# Side chains at the interface of a minibinder and uL11m

Target, large ribosomal subunit protein uL11m: MAKAVAARDQIVKLIVGAGQASPSPPVGPALGSKGVKSMDFCKEFNARTAHITPGVPVPARVTVRPDRSFSFDIRTPNTSWLLLQAAGVKEAKGKIKGAQRPGHESVGTVSLKHIYEIARIKQTETRLSGLSLEGLCKCIIWQCKSIGVKVVP

Starting minibinder, 70 residues: GQNIVLTDDEILDAMDAVMAVLRAGDYEGKTIEFTVRGVTLIFPADELAEVFEEGDPDDLLDYLHDRYHQ

Modelled complex:
Amino acid sequence: MAKAVAARDQIVKLIVGAGQASPSPPVGPALGSKGVKSMDFCKEFNARTAHITPGVPVPARVTVRPDRSFSFDIRTPNTSWLLLQAAGVKEAKGKIKGAQRPGHESVGTVSLKHIYEIARIKQTETRLSGLSLEGLCKCIIWQCKSIGVKVVP
Amino acid sequence: GQNIVLTDDEILDAMDAVMAVLRAGDYEGKTIEFTVRGVTLIFPADELAEVFEEGDPDDLLDYLHDRYHQ
């Protein structure tokens, strides 16, 4: 591959509902623009996420190689999503959003028990498995401030 | 120097500094300065923006932890 000698693996970042990947947007265009057959990704993603509650937004990081082969890793749902679910915030237009002015407004509350449970979930990710549970809890509390979720005992 | 070990709380302070710049959206070609215990750390904003592209603070946590914790 001439010009592709300078080409590196490309990372496509997606969030896809568990068990619900299809070649429709945003998956199809995101992968198709990189030469990946999106149906192949969807079949494997749905198989790997079959044990997860359908519709849970699962982040995926697809590595597309210069020869157009691919692999991907899945992550746990974003901490912001987990926090908003624990706080009971309802979706608006298919998305959950935090406060416009974090620190001045609250969109909901979570307990320290919720923080602990979320930290356990996040600790299962390879990239975060080296962090202590305490460190993860601190970061999750920090993220509460960022999205406007109040932490209570 | 610039290769100090940050505590968990100092990592979160650094995340505050970085997030303030990245969320403002006017960071191209700039550096982010973060001073802790009299030491100034310098983060290239473009590099951190690539790490943080999808708006997930856990990406930034992973980046800072790998470089400054331990």

The site on the target has a largely nonpolar patch, formed by Leu128, Leu131, Gly135, Cys139 and Trp142. Around it lie the target's polar Asn78, Thr79 and Gln143 and its positively charged Lys13, Arg61, Arg75, Lys122, Arg127 and Lys138. The binder meets this surface with helix 1, helix 3 and the loop leading into helix 3.

All structures and outcomes here are computed predictions, untested by experiment. Each mutant makes one edit to the parent sequence, meaning the best design so far, and an edit is carried forward only if it improves on that parent.

## The helices facing the nonpolar patch

How does Leu12→Val change affinity for the target?

Result: It is predicted to lower it. In the parent sequence, Leu12 on helix 1 rests against the target's Lys138, Cys139 and Trp142, while the mutant cannot be placed reliably on the target. Valine is shorter and less suited to a helix, so it probably fills this space poorly.

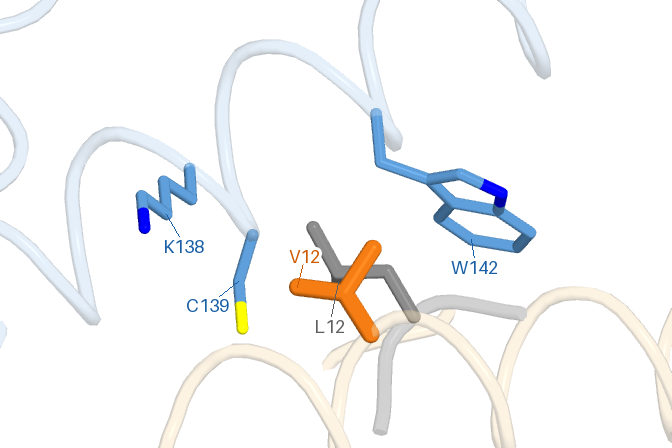
Leu12→Val, with the old side chain in gray, the new one in orange and target Lys138, Cys139 and Trp142 in blue. Each close-up shows one of several predicted models, with close polar atoms joined by dashes; the discussion ignores those that don't recur across predictions.

Compared with the parent sequence, does Asp62→Leu improve binding?

Result: Yes, predicted binding improves, and the edit is carried forward. Asp62 on helix 3 lies against target Arg127. Leucine keeps that contact and also reaches target Leu128, which suggests that a nonpolar side chain suits this edge of the patch better than a carboxylate.

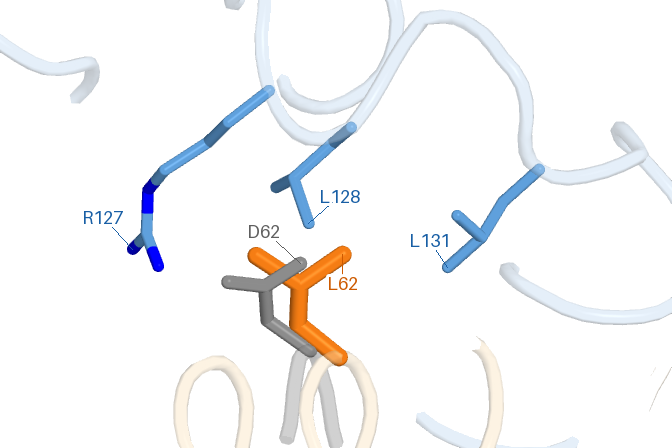
Asp62→Leu beside target Arg127, Leu128 and Leu131.

Up, down or flat: how does Asp16→Pro affect binding?

Result: Down, and by a large margin in the prediction. Asp16 on helix 1 touches target Trp142 and hydrogen-bonds to it, whereas the mutant has no dependable bound arrangement. Proline cannot make that side-chain bond and tends to distort helices, and either effect could contribute.

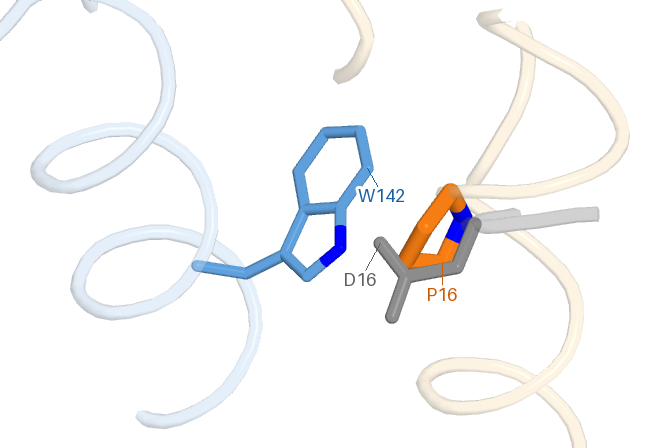
Asp16→Pro near target Trp142, with the mutant laid onto the parent's pose.

What is the likely effect of Leu61→Phe?

Result: A large predicted gain in binding, so this mutant becomes the parent sequence. Leu61 on helix 3 contacts target Leu131 and Cys139. Phenylalanine retains these and adds target Gly135, against which binder Asp8 no longer packs. Glycine has no side chain, so it plausibly leaves a hollow that a broad ring covers better than leucine does.

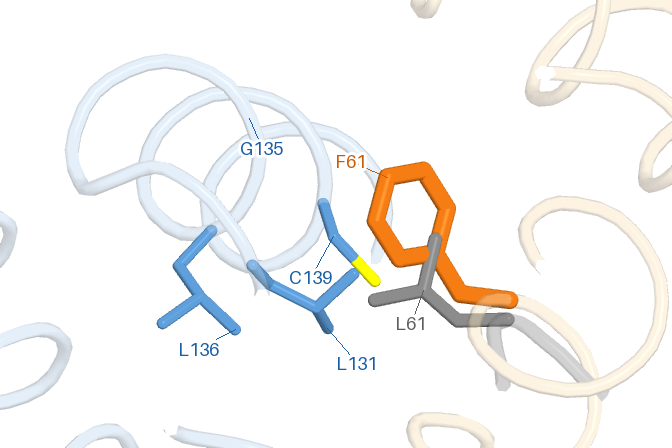
Leu61→Phe among target Leu131, Gly135, Leu136 and Cys139.

## The charged rim and the surface around target Trp142

In which direction does Asp56→Leu push binding?

Result: Downward, in the model. In the current parent sequence, the loop residue Asp56 sits against target Asn78 and forms a salt bridge with target Lys122. Leucine only grazes Asn78, so it appears to give up a charge pair without gaining useful packing.

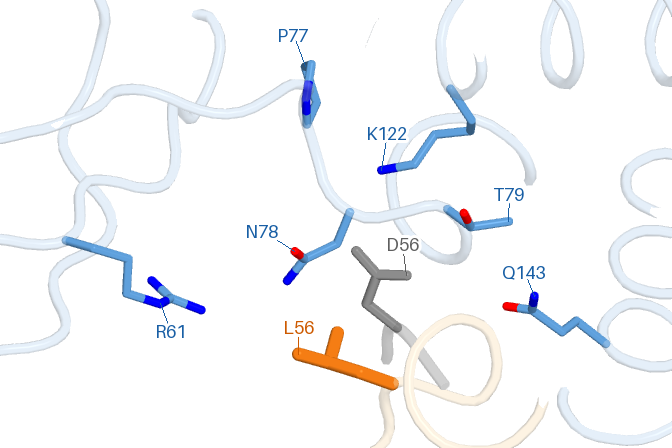
Asp56→Leu with nearby target residues, including Asn78, Thr79 and Lys122.

How does Glu53→Asp change affinity for the target?

Result: It is predicted to leave it about the same, and Glu53 stays. Either acid at this loop position forms salt bridges with target Lys13 and Arg61, so the loop seems able to accommodate the shorter reach.

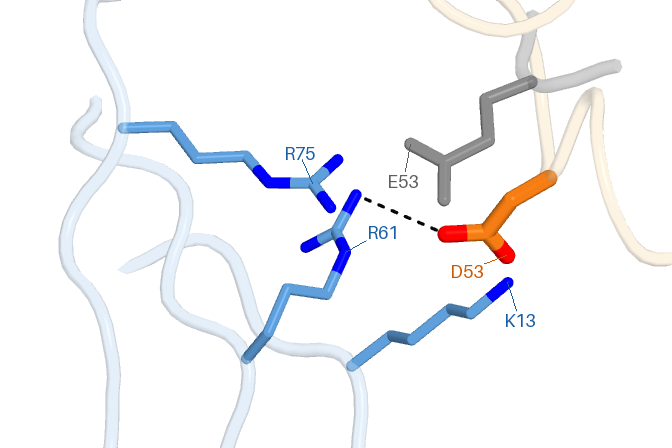
Glu53→Asp near target Lys13, Arg61 and Arg75.

Does the Met15→Val mutant bind better than the parent sequence?

Result: No, predicted binding declines sharply. Met15 on helix 1 leans on target Trp142, and with valine the model finds no convincing placement for the binder. A short, branched side chain probably cannot follow the tryptophan ring as flexible methionine can.

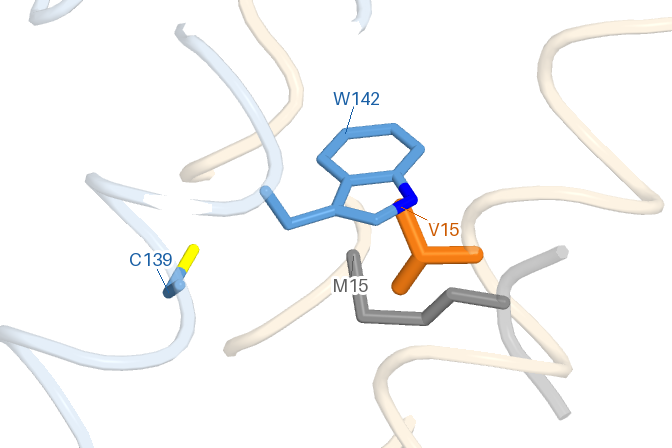
Met15→Val beside target Cys139 and Trp142.

Up, down or flat: what does Glu50→Gln do to binding?

Result: Flat, as computed, and the edit is not kept. Glu50 on helix 2 only brushes target Lys13, and glutamine makes no lasting contact. Elsewhere, binder Glu53 loses its salt bridges to target Lys13 and Arg61, while binder Glu54 gains a backbone hydrogen bond with Arg61. The charge at position 50 seems to matter little overall.

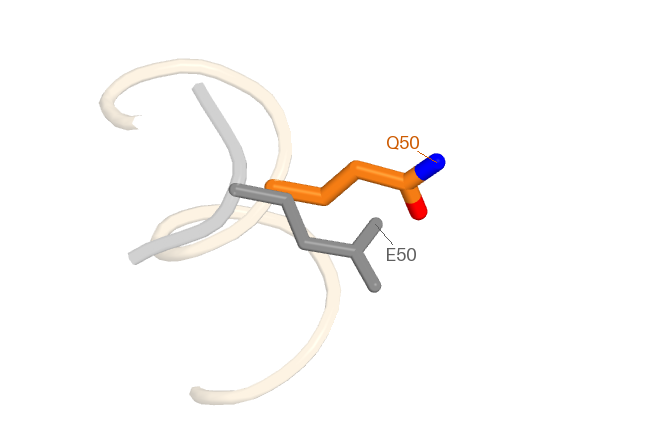
Glu50→Gln, with no target residue close enough to be drawn.

What is the likely effect of Met15→Lys?

Result: A large loss in predicted binding. Where methionine lies against target Trp142, lysine leaves the binder without a trustworthy pose. Lysine is long but charged, and valine is nonpolar but short, so together they suggest that this position needs both reach and nonpolar character.

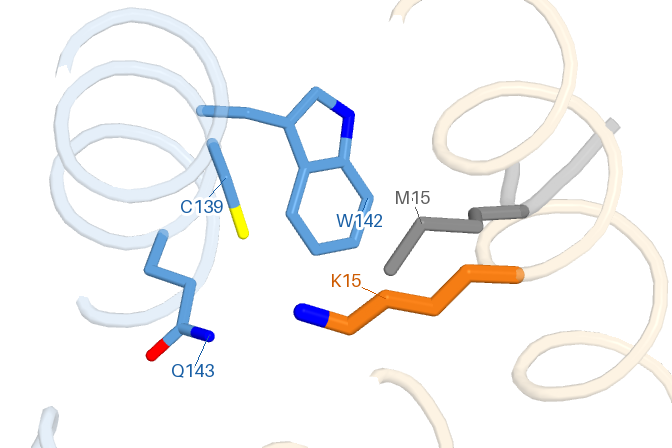
Met15→Lys near target Cys139, Trp142 and Gln143.

## Around target Cys139 and Gln143

In which direction does Phe61→Asp push binding?

Result: Steeply downward, by prediction. Phe61 covers target Leu131, Gly135 and Cys139, but the aspartate mutant cannot be positioned with confidence. The edit removes the ring and probably puts a charge where nothing compensates for its loss of water.

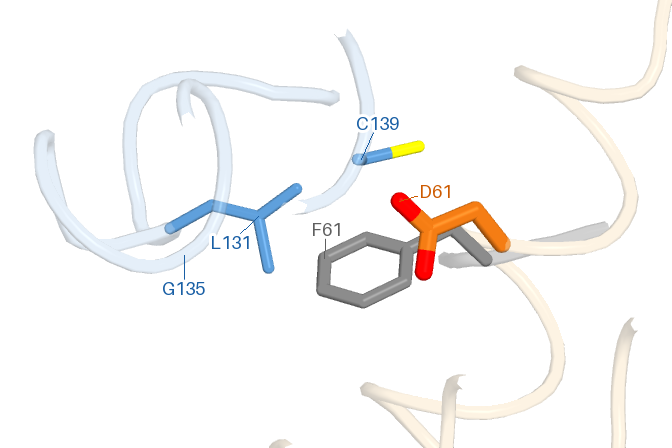
Phe61→Asp by target Leu131, Gly135 and Cys139, with the mutant laid onto the parent's pose.

How does Asp58→Leu change affinity for the target?

Result: Computed affinity is about unchanged, so Asp58 remains. On helix 3, the aspartate hydrogen-bonds to target Thr79 and Gln143 and pairs with target Lys122. Leucine instead nestles against target Lys122, Leu136 and Cys139. Binder Asp56 gains a hydrogen bond to the Thr79 backbone, and binder Glu53 loses its salt bridges to target Lys13 and Arg61. The new contacts may roughly offset the lost ones.

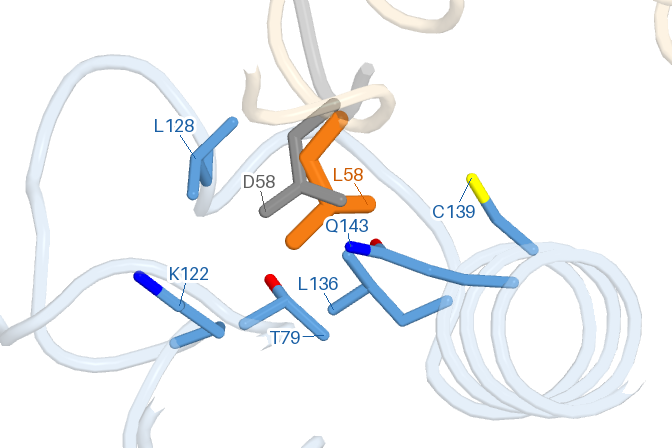
Asp58→Leu among target Thr79, Lys122, Leu128, Leu136, Cys139 and Gln143.

Set against the parent sequence, does Leu12→Pro improve binding?

Result: No, modelled binding declines greatly. Leucine's fit against target Lys138, Cys139 and Trp142 gives way to an uncertain pose. Like valine, proline lacks leucine's reach, and it probably also disrupts helix 1 because its backbone nitrogen cannot donate a hydrogen bond.

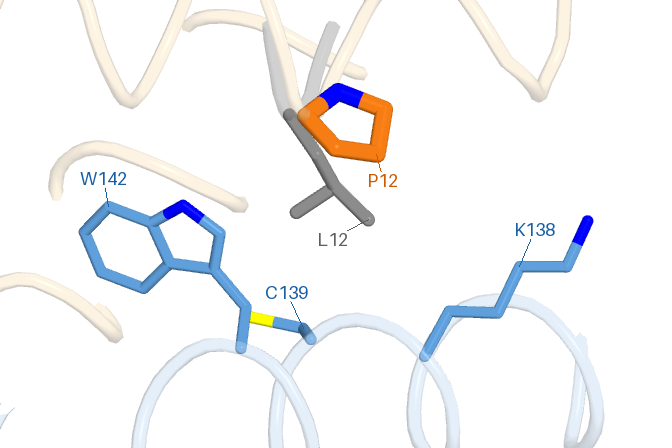
Leu12→Pro by target Lys138, Cys139 and Trp142, with the mutant laid onto the parent's pose.

Up, down or flat: how does Pro57→Lys affect binding?

Result: Down, in the prediction. Both residues touch target Trp142 and Gln143, and lysine even adds a backbone hydrogen bond with Gln143, so the contacts do not explain the loss. One possibility is that proline's rigidity helps set the start of helix 3.

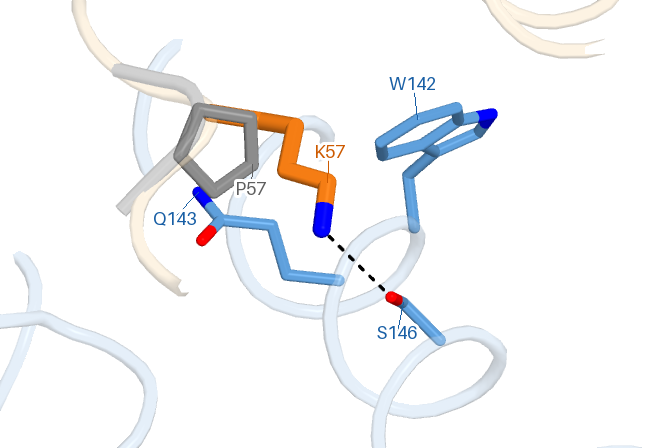
Pro57→Lys beside target Trp142, Gln143 and Ser146.

## Around target Gly135

What is the likely effect of Asp8→Trp?

Result: A loss in predicted binding. In the current parent sequence, Asp8 on helix 1 only skims target Ser132, Gly135 and Lys138. Tryptophan settles against Gly135 and Lys138, and binder Asp56 gains a hydrogen bond to the backbone of target Thr79. However, binder Asp9 no longer packs against Lys138, nor binder Leu12 against target Cys139. The bulky ring may make its contacts at its neighbours' expense.

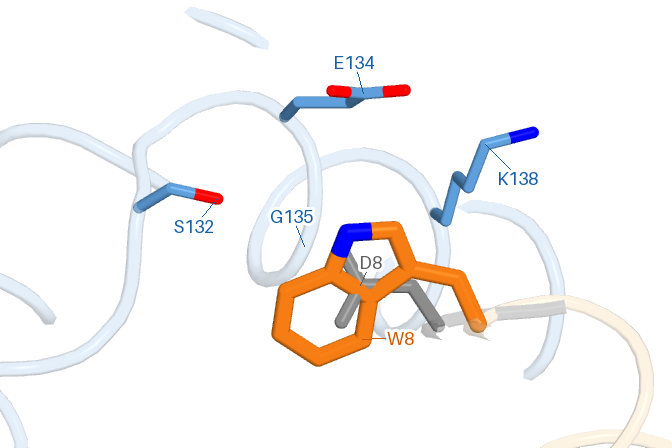
Asp8→Trp near target Ser132, Glu134, Gly135 and Lys138.

In which direction does Phe61→Tyr push binding?

Result: Neither way to any real extent in the model, so Phe61 stays. Tyrosine covers the same target residues, Leu131, Gly135 and Cys139. Binder Glu54 gains contact with target Lys13, while binder Asp9 loses its packing against target Lys138 and binder Glu53 its salt bridge to target Arg61. The shared ring appears to be what counts, with the hydroxyl tolerated.

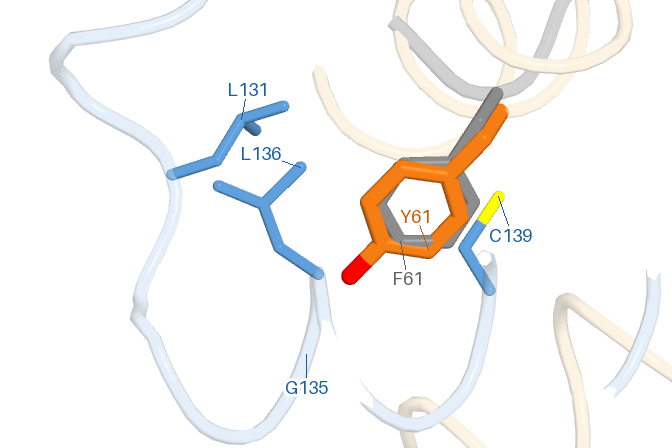
Phe61→Tyr among target Leu131, Gly135, Leu136 and Cys139.

## The edges of the interface

How does Arg23→Phe change affinity for the target?

Result: It is expected to lower it. Arg23 on helix 1 hydrogen-bonds to target Ser146, whereas phenylalanine finds no stable partner. The loss may come from trading that bond for a nonpolar ring with no target surface to cover.

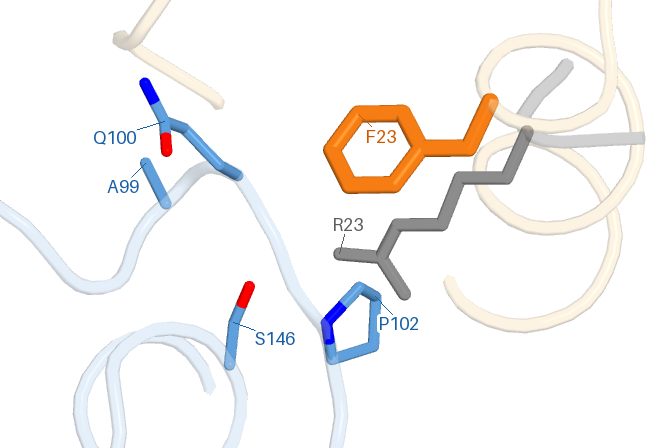
Arg23→Phe near target Ala99, Gln100, Pro102 and Ser146.

Does the Glu54→Asp mutant bind better than the parent sequence?

Result: Yes, predicted binding improves, and the edit joins the parent sequence. Glu54 in the loop has no persistent target contact, but aspartate lies against target Lys13 and forms salt bridges with it and target Arg61. Meanwhile, binder Glu53 loses its bridge to Arg61, and binder Asp59 its bridge to target Arg75. Since the charge is unchanged, the gain probably comes from better placement of the carboxylate.

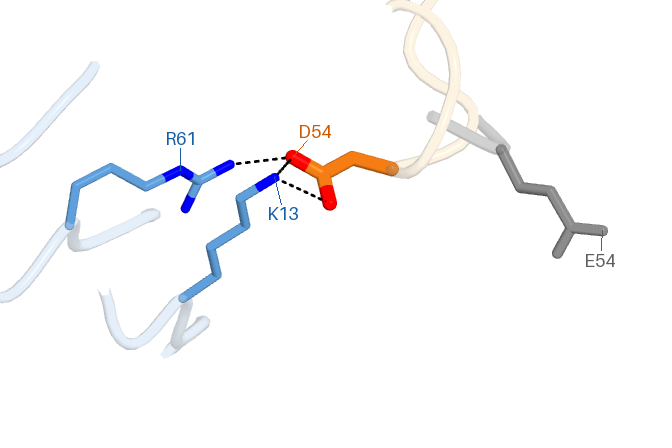
Glu54→Asp by target Lys13 and Arg61, with the old binder laid onto the new pose.

Up, down or flat: what does Val51→Ala do to binding?

Result: Down, as computed. Neither residue at this helix 2 position keeps in contact with the target, and binder Asp59 regains its salt bridge to target Arg75, so the contacts leave the decline unexplained. Valine may help support the binder's own fold.

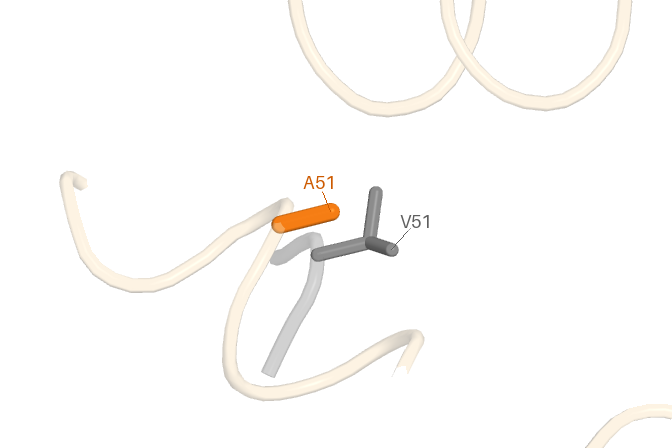
Val51→Ala, with no target residue close enough to be drawn.

## The interface as a whole

The best design carries Asp62→Leu, Leu61→Phe and Glu54→Asp. It is predicted to bind far better than the starting design, and its interface is modelled with confidence.

Final sequence: GQNIVLTDDEILDAMDAVMAVLRAGDYEGKTIEFTVRGVTLIFPADELAEVFEDGDPDDLFLYLHDRYHQ

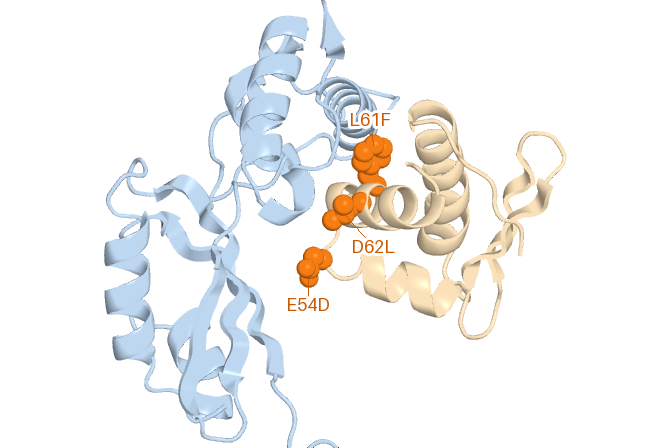
The whole final complex, with the target in pale blue, the binder in pale orange and the side chains that differ from the start as orange spheres.

On helix 3, the predictions favor an aromatic ring, phenylalanine or tyrosine, at binder position 61 over target Leu131, Gly135 and Cys139, and leucine at 62 against target Arg127, Leu128 and Leu131. Around target Trp142, they favor the binder's long nonpolar Leu12 and Met15, its hydrogen-bonding Asp16 and its Pro57.

At the rim, they favor aspartate at binder position 54 for target Lys13 and Arg61, along with keeping binder Asp56, Arg23 and Val51. There is more freedom at binder position 50 (glutamate or glutamine), 53 (either acid) and 58 (aspartate or leucine).

The binder edits most to avoid, on these predictions, are proline at 12 or 16, aspartate at 61, and a short or charged side chain at 15. Shortening Leu12 or adding a bulky ring at 8 carries a smaller but clear predicted cost.